Target, a bacterial Schlafen AlbA-2 domain-containing protein (possibly just one domain of it): MIISALHTLIATGESLTLELKKSTAEKDRACRTLCAFANGGGGQVVFGVTPAGKIVGQMVTDRTLEELAQEFQGFEPPLFPQLQRVPVTVGMEVGLEVLLIRVERATHAPVSFRGIPCRSTPTS

Starting design, an 87-residue helical minibinder: MSRRRAARRRRAARRLQRMYREVLRMYQELQDALSTREAIRLLHRIHTAAMIVLSSPDLVDPDTIAALRRLVRRVRREAERAIARAR

Predicted starting complex, target first:
Amino acid sequence: MIISALHTLIATGESLTLELKKSTAEKDRACRTLCAFANGGGGQVVFGVTPAGKIVGQMVTDRTLEELAQEFQGFEPPLFPQLQRVPVTVGMEVGLEVLLIRVERATHAPVSFRGIPCRSTPTS
Amino acid sequence: MSRRRAARRRRAARRLQRMYREVLRMYQELQDALSTREAIRLLHRIHTAAMIVLSSPDLVDPDTIAALRRLVRRVRREAERAIARAR
């Protein structure tokens, strides 16, 4: 994905198909949102972007990806998220990225996350 | 600066190549799965590991990327079929 496509995506704002998160520190809440998206029409979570749409980026390390993979184990039945990494420049900082996680509508709904069903119409 | 960046890229590339070999090993082990539940869990782990490799395609040989994309499609289909049978 190129940076202009990222800006276009962010400009649509949070919706039934898009959630913006500042960082993967919110991965648990993000997985609950992904579960809700999968029970609906699909959607994506974007890490490294504030809810207001400001690109702040984050470091994406092996530990970051391993912890995300561990969180994904909590989906039942399993989901098959797609991952994209987009390098970003924020001020003078280098090495920052935005991480996009996308799920399609689940073929085997309803999906739960860590034993909790997630409805397709979250308020945010 | 460019030497450190090149060294980090080489280390990342080696790590992704090891992860790709692990993906292939797990896929071979799938034939030895003792239950549908075990097979589904393994297929999910394979898919997640493959997505991590595919998230940095510039660090991995193009033929490997193409093979991995084909494997991901197969893994996804096999998992969906297994989940359907288990329900």

The site centers on a target loop bearing Pro77, Pro78 and Phe80, with Glu104 and His108 nearby. It continues along a helical stretch from Asp62 to Gln73 and a strand carrying Gln82, Leu83 and Arg85. The binder lays its second helix across this surface, flanked by the first and third. All structures and binding outcomes here are computed, not measured.

Round 1 makes R76N in the third helix, where the binder's Arg76 rests on target Phe80 and forms a salt bridge with target Glu104. The substitution is expected to reduce affinity. The short, neutral asparagine only grazes the ring and loses the bridge, which new hydrogen bonds elsewhere apparently cannot offset.

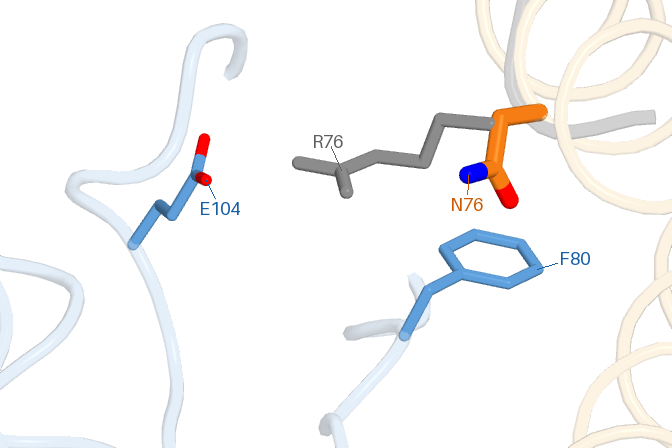
R76N beside target Phe80 and Glu104, with the old side chain gray, the new one orange and target residues blue. Each close-up shows one of several predicted models, with close polar atoms joined by dashes; only those that persist from model to model count as bonds in the text.

Round 2 applies R37A+I40V+R45M+S55N to the second helix. Ile40 covers target Pro78, Ser55 sits against target Leu83 and Arg85, and the arginines brush target Glu76 and Gln73. Affinity is expected to fall sharply. No reliable complex emerges; crowding at position 55 is one possible cause.

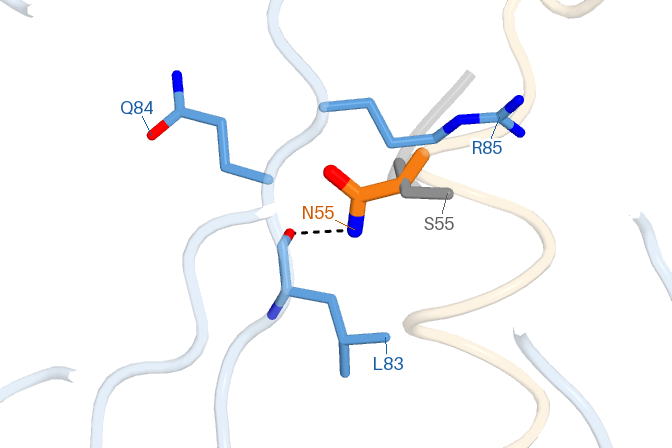
S55N with target Leu83, Gln84 and Arg85.

Round 3 combines R15M+H44R+S55R+A84G. Arg15 pairs with target Asp62, while His44 nestles among target Phe72, Gln73, Pro78 and Phe80, hydrogen-bonding to Gln73 and the Leu79 backbone. Ser55 meets the target strand, and Ala84 has no lasting contact. The set is expected to reduce affinity greatly. The binder's placement becomes uncertain, perhaps because two long arginines enter close-fitting positions.

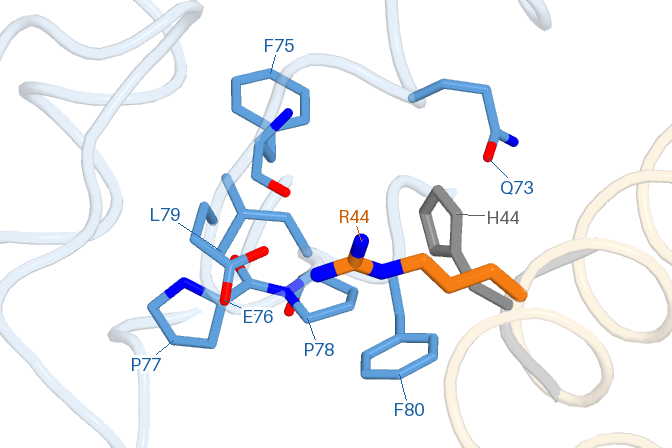
H44R overlaid on the earlier pose, with target Gln73 and the loop from Phe75 to Phe80.

In round 4, H44W+I83Q+R87F replaces that same histidine, the Ile83 that lies on target Pro78, Phe80 and His108, and the terminal arginine that skims target Pro77, His108 and Ala109. Lower affinity is expected. Trp44 keeps the packing but loses the bond to target Gln73, and Gln83 trades nonpolar contact for a hydrogen bond to the target Pro78 backbone. Phe87 settles on target Pro77 and His108, but reduced cover of target Phe80 may outweigh that gain.

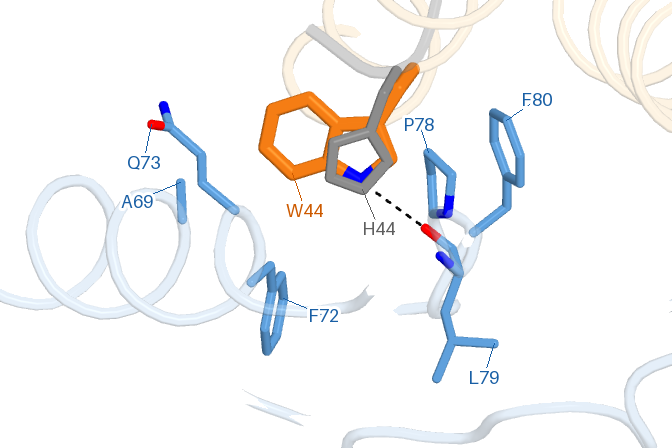
H44W among target Ala69, Phe72, Gln73, Pro78, Leu79 and Phe80.

Round 5 tests R15K+R37K+E80L+R87T. Arg15 holds the bridge to target Asp62; Arg37 lightly touches target Glu76, and Glu80 and Arg87 lie at the fringe near target His108. Together these are expected to reduce affinity. Lys15 preserves the bridge and Leu80 reaches target Phe80, while Lys37 has no steady partner and Thr87 only grazes target His108. These small shifts offer no clear explanation.

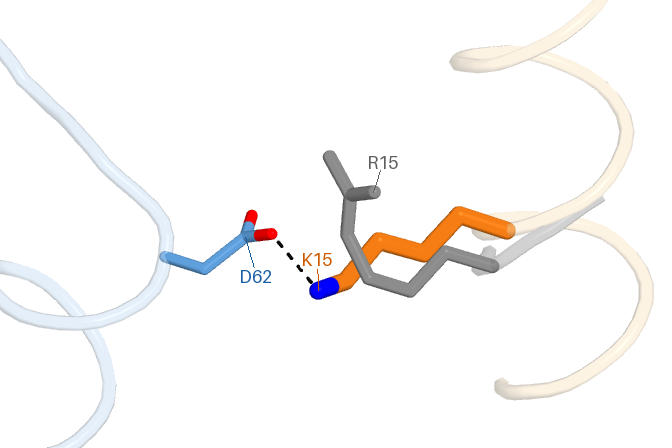
R15K beside target Asp62.

Round 6 makes R45Y, at an arginine that just reaches target Gln73. This is expected to lower affinity. Tyrosine touches that residue just as lightly, so the contacts do not account for the result.

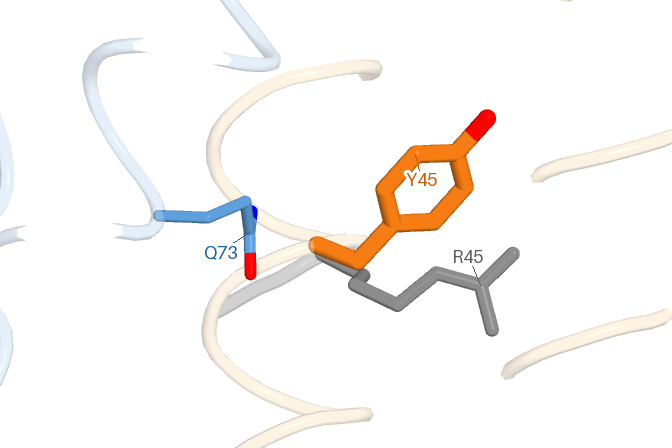
R45Y beside target Gln73.

In round 7, E80D shortens a binder glutamate that skims target Thr107 and His108. The substitution is expected to enhance affinity greatly, and this design becomes the running best. Asp80 only brushes target Phe80 and His108, but farther away the binder's Ser55 gains a backbone-to-backbone hydrogen bond with target Arg85. The benefit may come from a subtle reseating of the binder.

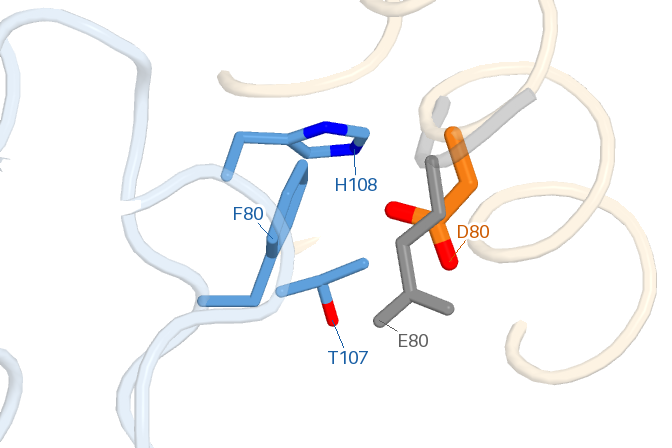
E80D with target Phe80, Thr107 and His108.

Round 8 adds S55D+R76W+I83L. Ser55 now lies along target Leu83, Gln84 and Arg85, Arg76 rests on target Phe80, and Ile83 spans target Pro78, Phe80 and His108. A large loss of affinity is expected. The model finds no dependable pose, possibly because the strand contact and the cover over the loop are disturbed together.

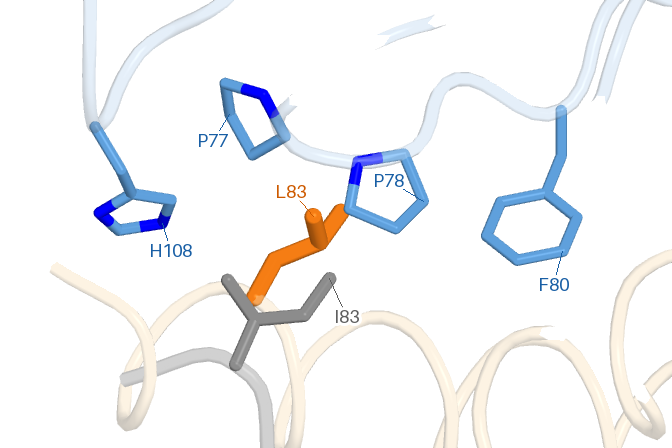
I83L with target Pro77, Pro78, Phe80 and His108.

Round 9 tries S56F+D80A+I83V. Ser56 grazes target Arg85, Asp80 grazes target Phe80 and His108, and Ile83 covers the target loop. The combination is expected to reduce affinity substantially. Phe56 lodges among target Thr61, Asp62, Leu65 and Arg85, and the binder shifts, losing Ser55's backbone-to-backbone bond. Ala80 has no steady contact and Val83 keeps only target His108, so the new packing seems to come at the expense of established contacts.

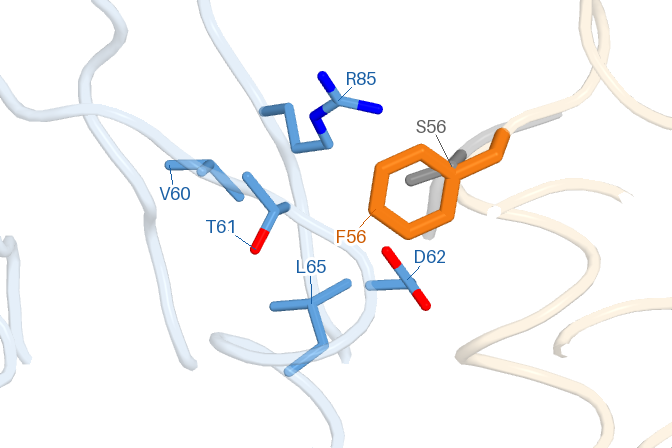
S56F with target Val60, Thr61, Asp62, Leu65 and Arg85, the old binder overlaid on the new pose.

Round 10 brings R15Y+H44Q+R76K+D80E. Arg15 pairs with target Asp62, His44 hydrogen-bonds to target Gln73 and Leu79, Arg76 leans on target Phe80, and Asp80 barely reaches it. The set is expected to enhance affinity and is carried forward, although it undoes E80D. Tyr15 lies against target Asp62 and Glu66, and Gln44 keeps target Pro78 and Phe80 without the hydrogen bonds. Lys76 covers target Phe80 and restores the bridge to target Glu104, while Glu80 stays peripheral. The tyrosine's broad face and the restored charge pair may both help, but neither is tested alone.

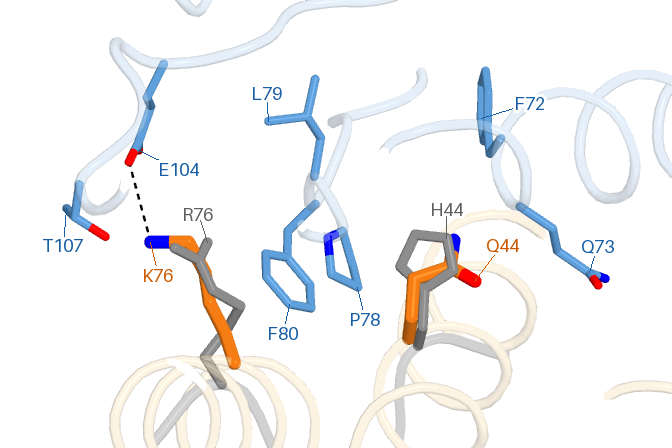
H44Q+R76K with target Phe72, Gln73, Pro78, Phe80 and Glu104.

Round 11 makes R37M+I40S+I52W+S55Y. The original residues respectively bridge to target Glu76 and touch target Pro78, Leu65 and the strand. Affinity is expected to drop steeply. The binder adopts a different pose, with Trp52 against target Phe72, Phe80 and their neighbors, Tyr55 on target Asp62, Leu65 and Glu66, and positions 37 and 40 disengaged. The large rings probably cannot fit the original arrangement.

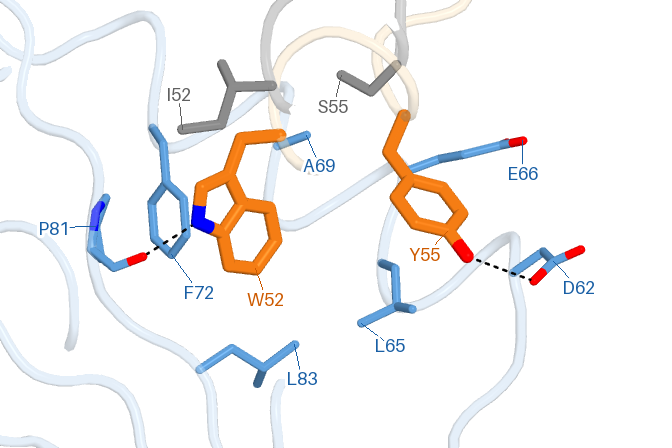
I52W+S55Y with target Asp62, Leu65, Glu66, Ala69, Phe72 and Leu83, the old binder overlaid on the new pose.

Round 12 combines R8Q+Y15F+S55K+A79V. Arg8 brushes the target near Val94, Tyr15 lies on target Asp62 and Glu66, Ser55 meets the strand, and Ala79 sits against target Phe80. Much lower affinity is expected. No convincing complex forms; enlarging two small interface residues could be responsible.

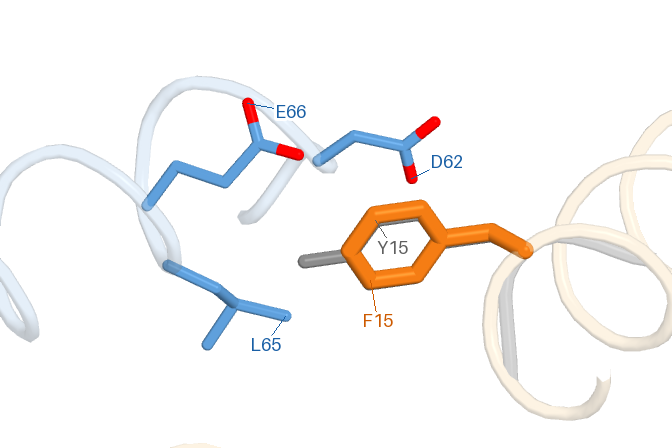
Y15F overlaid on the earlier pose, with target Asp62, Leu65 and Glu66.

In round 13, Y15R+Q44H+A49P+E78A reverts the tyrosine on target Asp62 and Glu66 and the glutamine on target Pro78 and Phe80, and alters two residues without steady contacts. This is expected to reduce affinity severely. Arg15 regains its bridge and His44 touches target Gln73 and Pro78, but the pose shifts and Lys76 loses target Glu104. Both restored residues served in earlier designs, so suspicion falls on the proline, which can kink a helix.

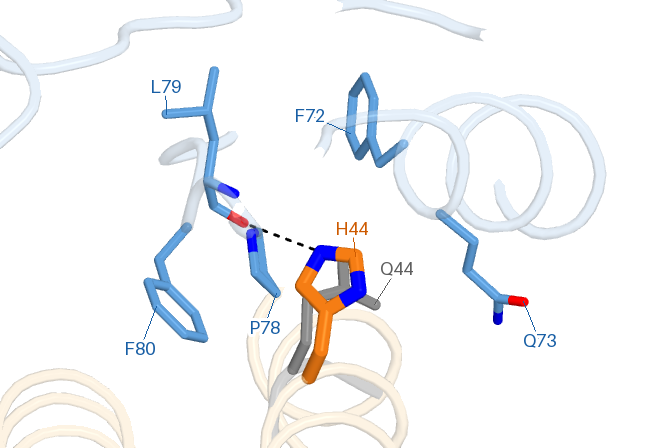
Q44H with target Phe72, Gln73, Pro78, Leu79 and Phe80.

Round 14 makes A84G, at an alanine with no lasting target contact. Affinity is expected to stay about the same, and the running best is kept. Glycine merely brushes target His108, consistent with a marginal position.

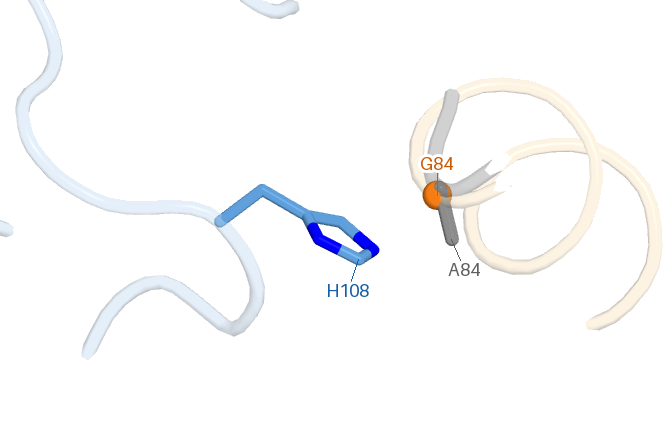
A84G near target His108.

Round 15 tests Q44W+S55N+S56W. Gln44 rests on target Pro78 and Phe80, and the serines lie by target Arg85, with Ser55 also on target Leu83. The expected result is a major loss of affinity, with no trustworthy pose. Tryptophan at 44 still allowed a complex in round 4, which points tentatively to added bulk beside the strand.

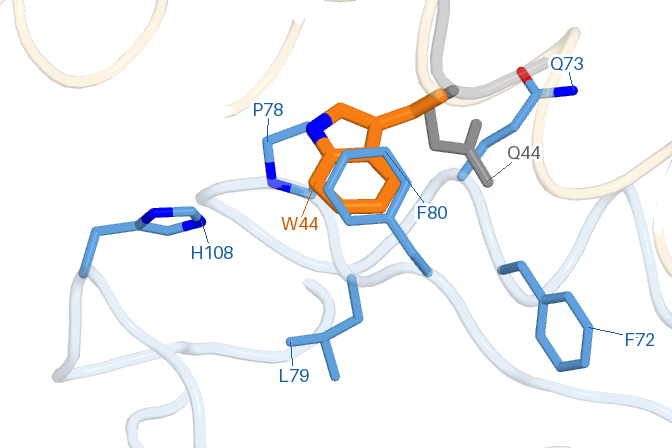
Q44W overlaid on the earlier pose, with target Phe72, Gln73, Pro78, Leu79, Phe80 and His108.

Round 16 applies L43K+S56R+R87Q. Leu43 has no steady partner, Ser56 grazes target Arg85, and Arg87 touches target His108 and hydrogen-bonds to its backbone. These substitutions are expected to enhance affinity and are kept. Lys43 just reaches target Phe80, Arg56 lies against target Arg85 despite their like charges, and Gln87 stays on target His108. The binder's Glu80 also settles onto target Phe80. Extra packing may explain the gain, though no single substitution can be credited.

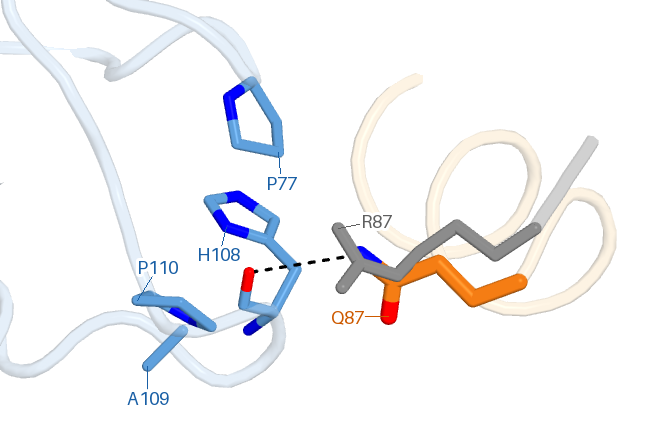
R87Q with target Pro77, His108, Ala109 and Pro110.

The best design overall carries R15Y+L43K+H44Q+S56R+R76K+R87Q and is expected to bind far more strongly than the start: MSRRRAARRRRAARYLQRMYREVLRMYQELQDALSTREAIRLKQRIHTAAMIVLSRPDLVDPDTIAALRRLVRRVKREAERAIARAQ

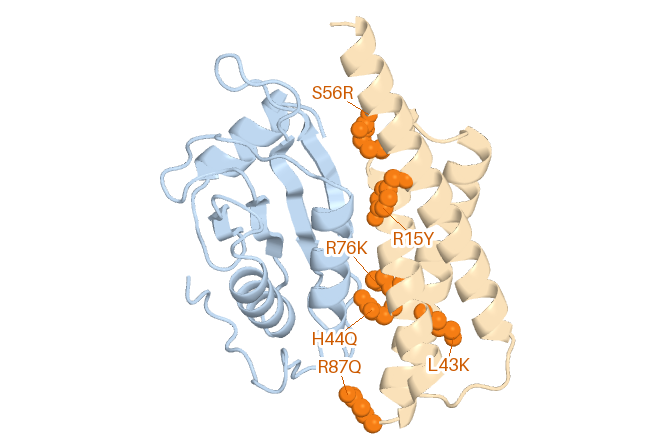
The final complex, with the target pale blue, the binder pale orange and side chains that differ from the start as orange spheres.

The predictions favor a binder that surrounds target Phe80 and covers the neighboring prolines. Binder Ile40, Gln44, His47, Ala79, Glu80 and Ile83 do this, while a long, positive side chain at 76 can both lie on the ring and reach target Glu104. Along the target's helical stretch and strand, the favored design keeps compact Thr48 and nonpolar Met51 and Ile52. Its polar contacts include binder Tyr15 with target Glu66, binder Arg18 with target Asp62, and binder Arg41 with target Glu76.

The predictions also favor keeping a small serine at binder position 55: every replacement accompanies a large expected loss, although always alongside other substitutions. On similarly mixed evidence, they disfavor large aromatics at 52 and 56, replacing the isoleucines at 40 and 83, and proline within the second helix. Asparagine at 76 and tyrosine at 45 are each expected to reduce affinity on their own.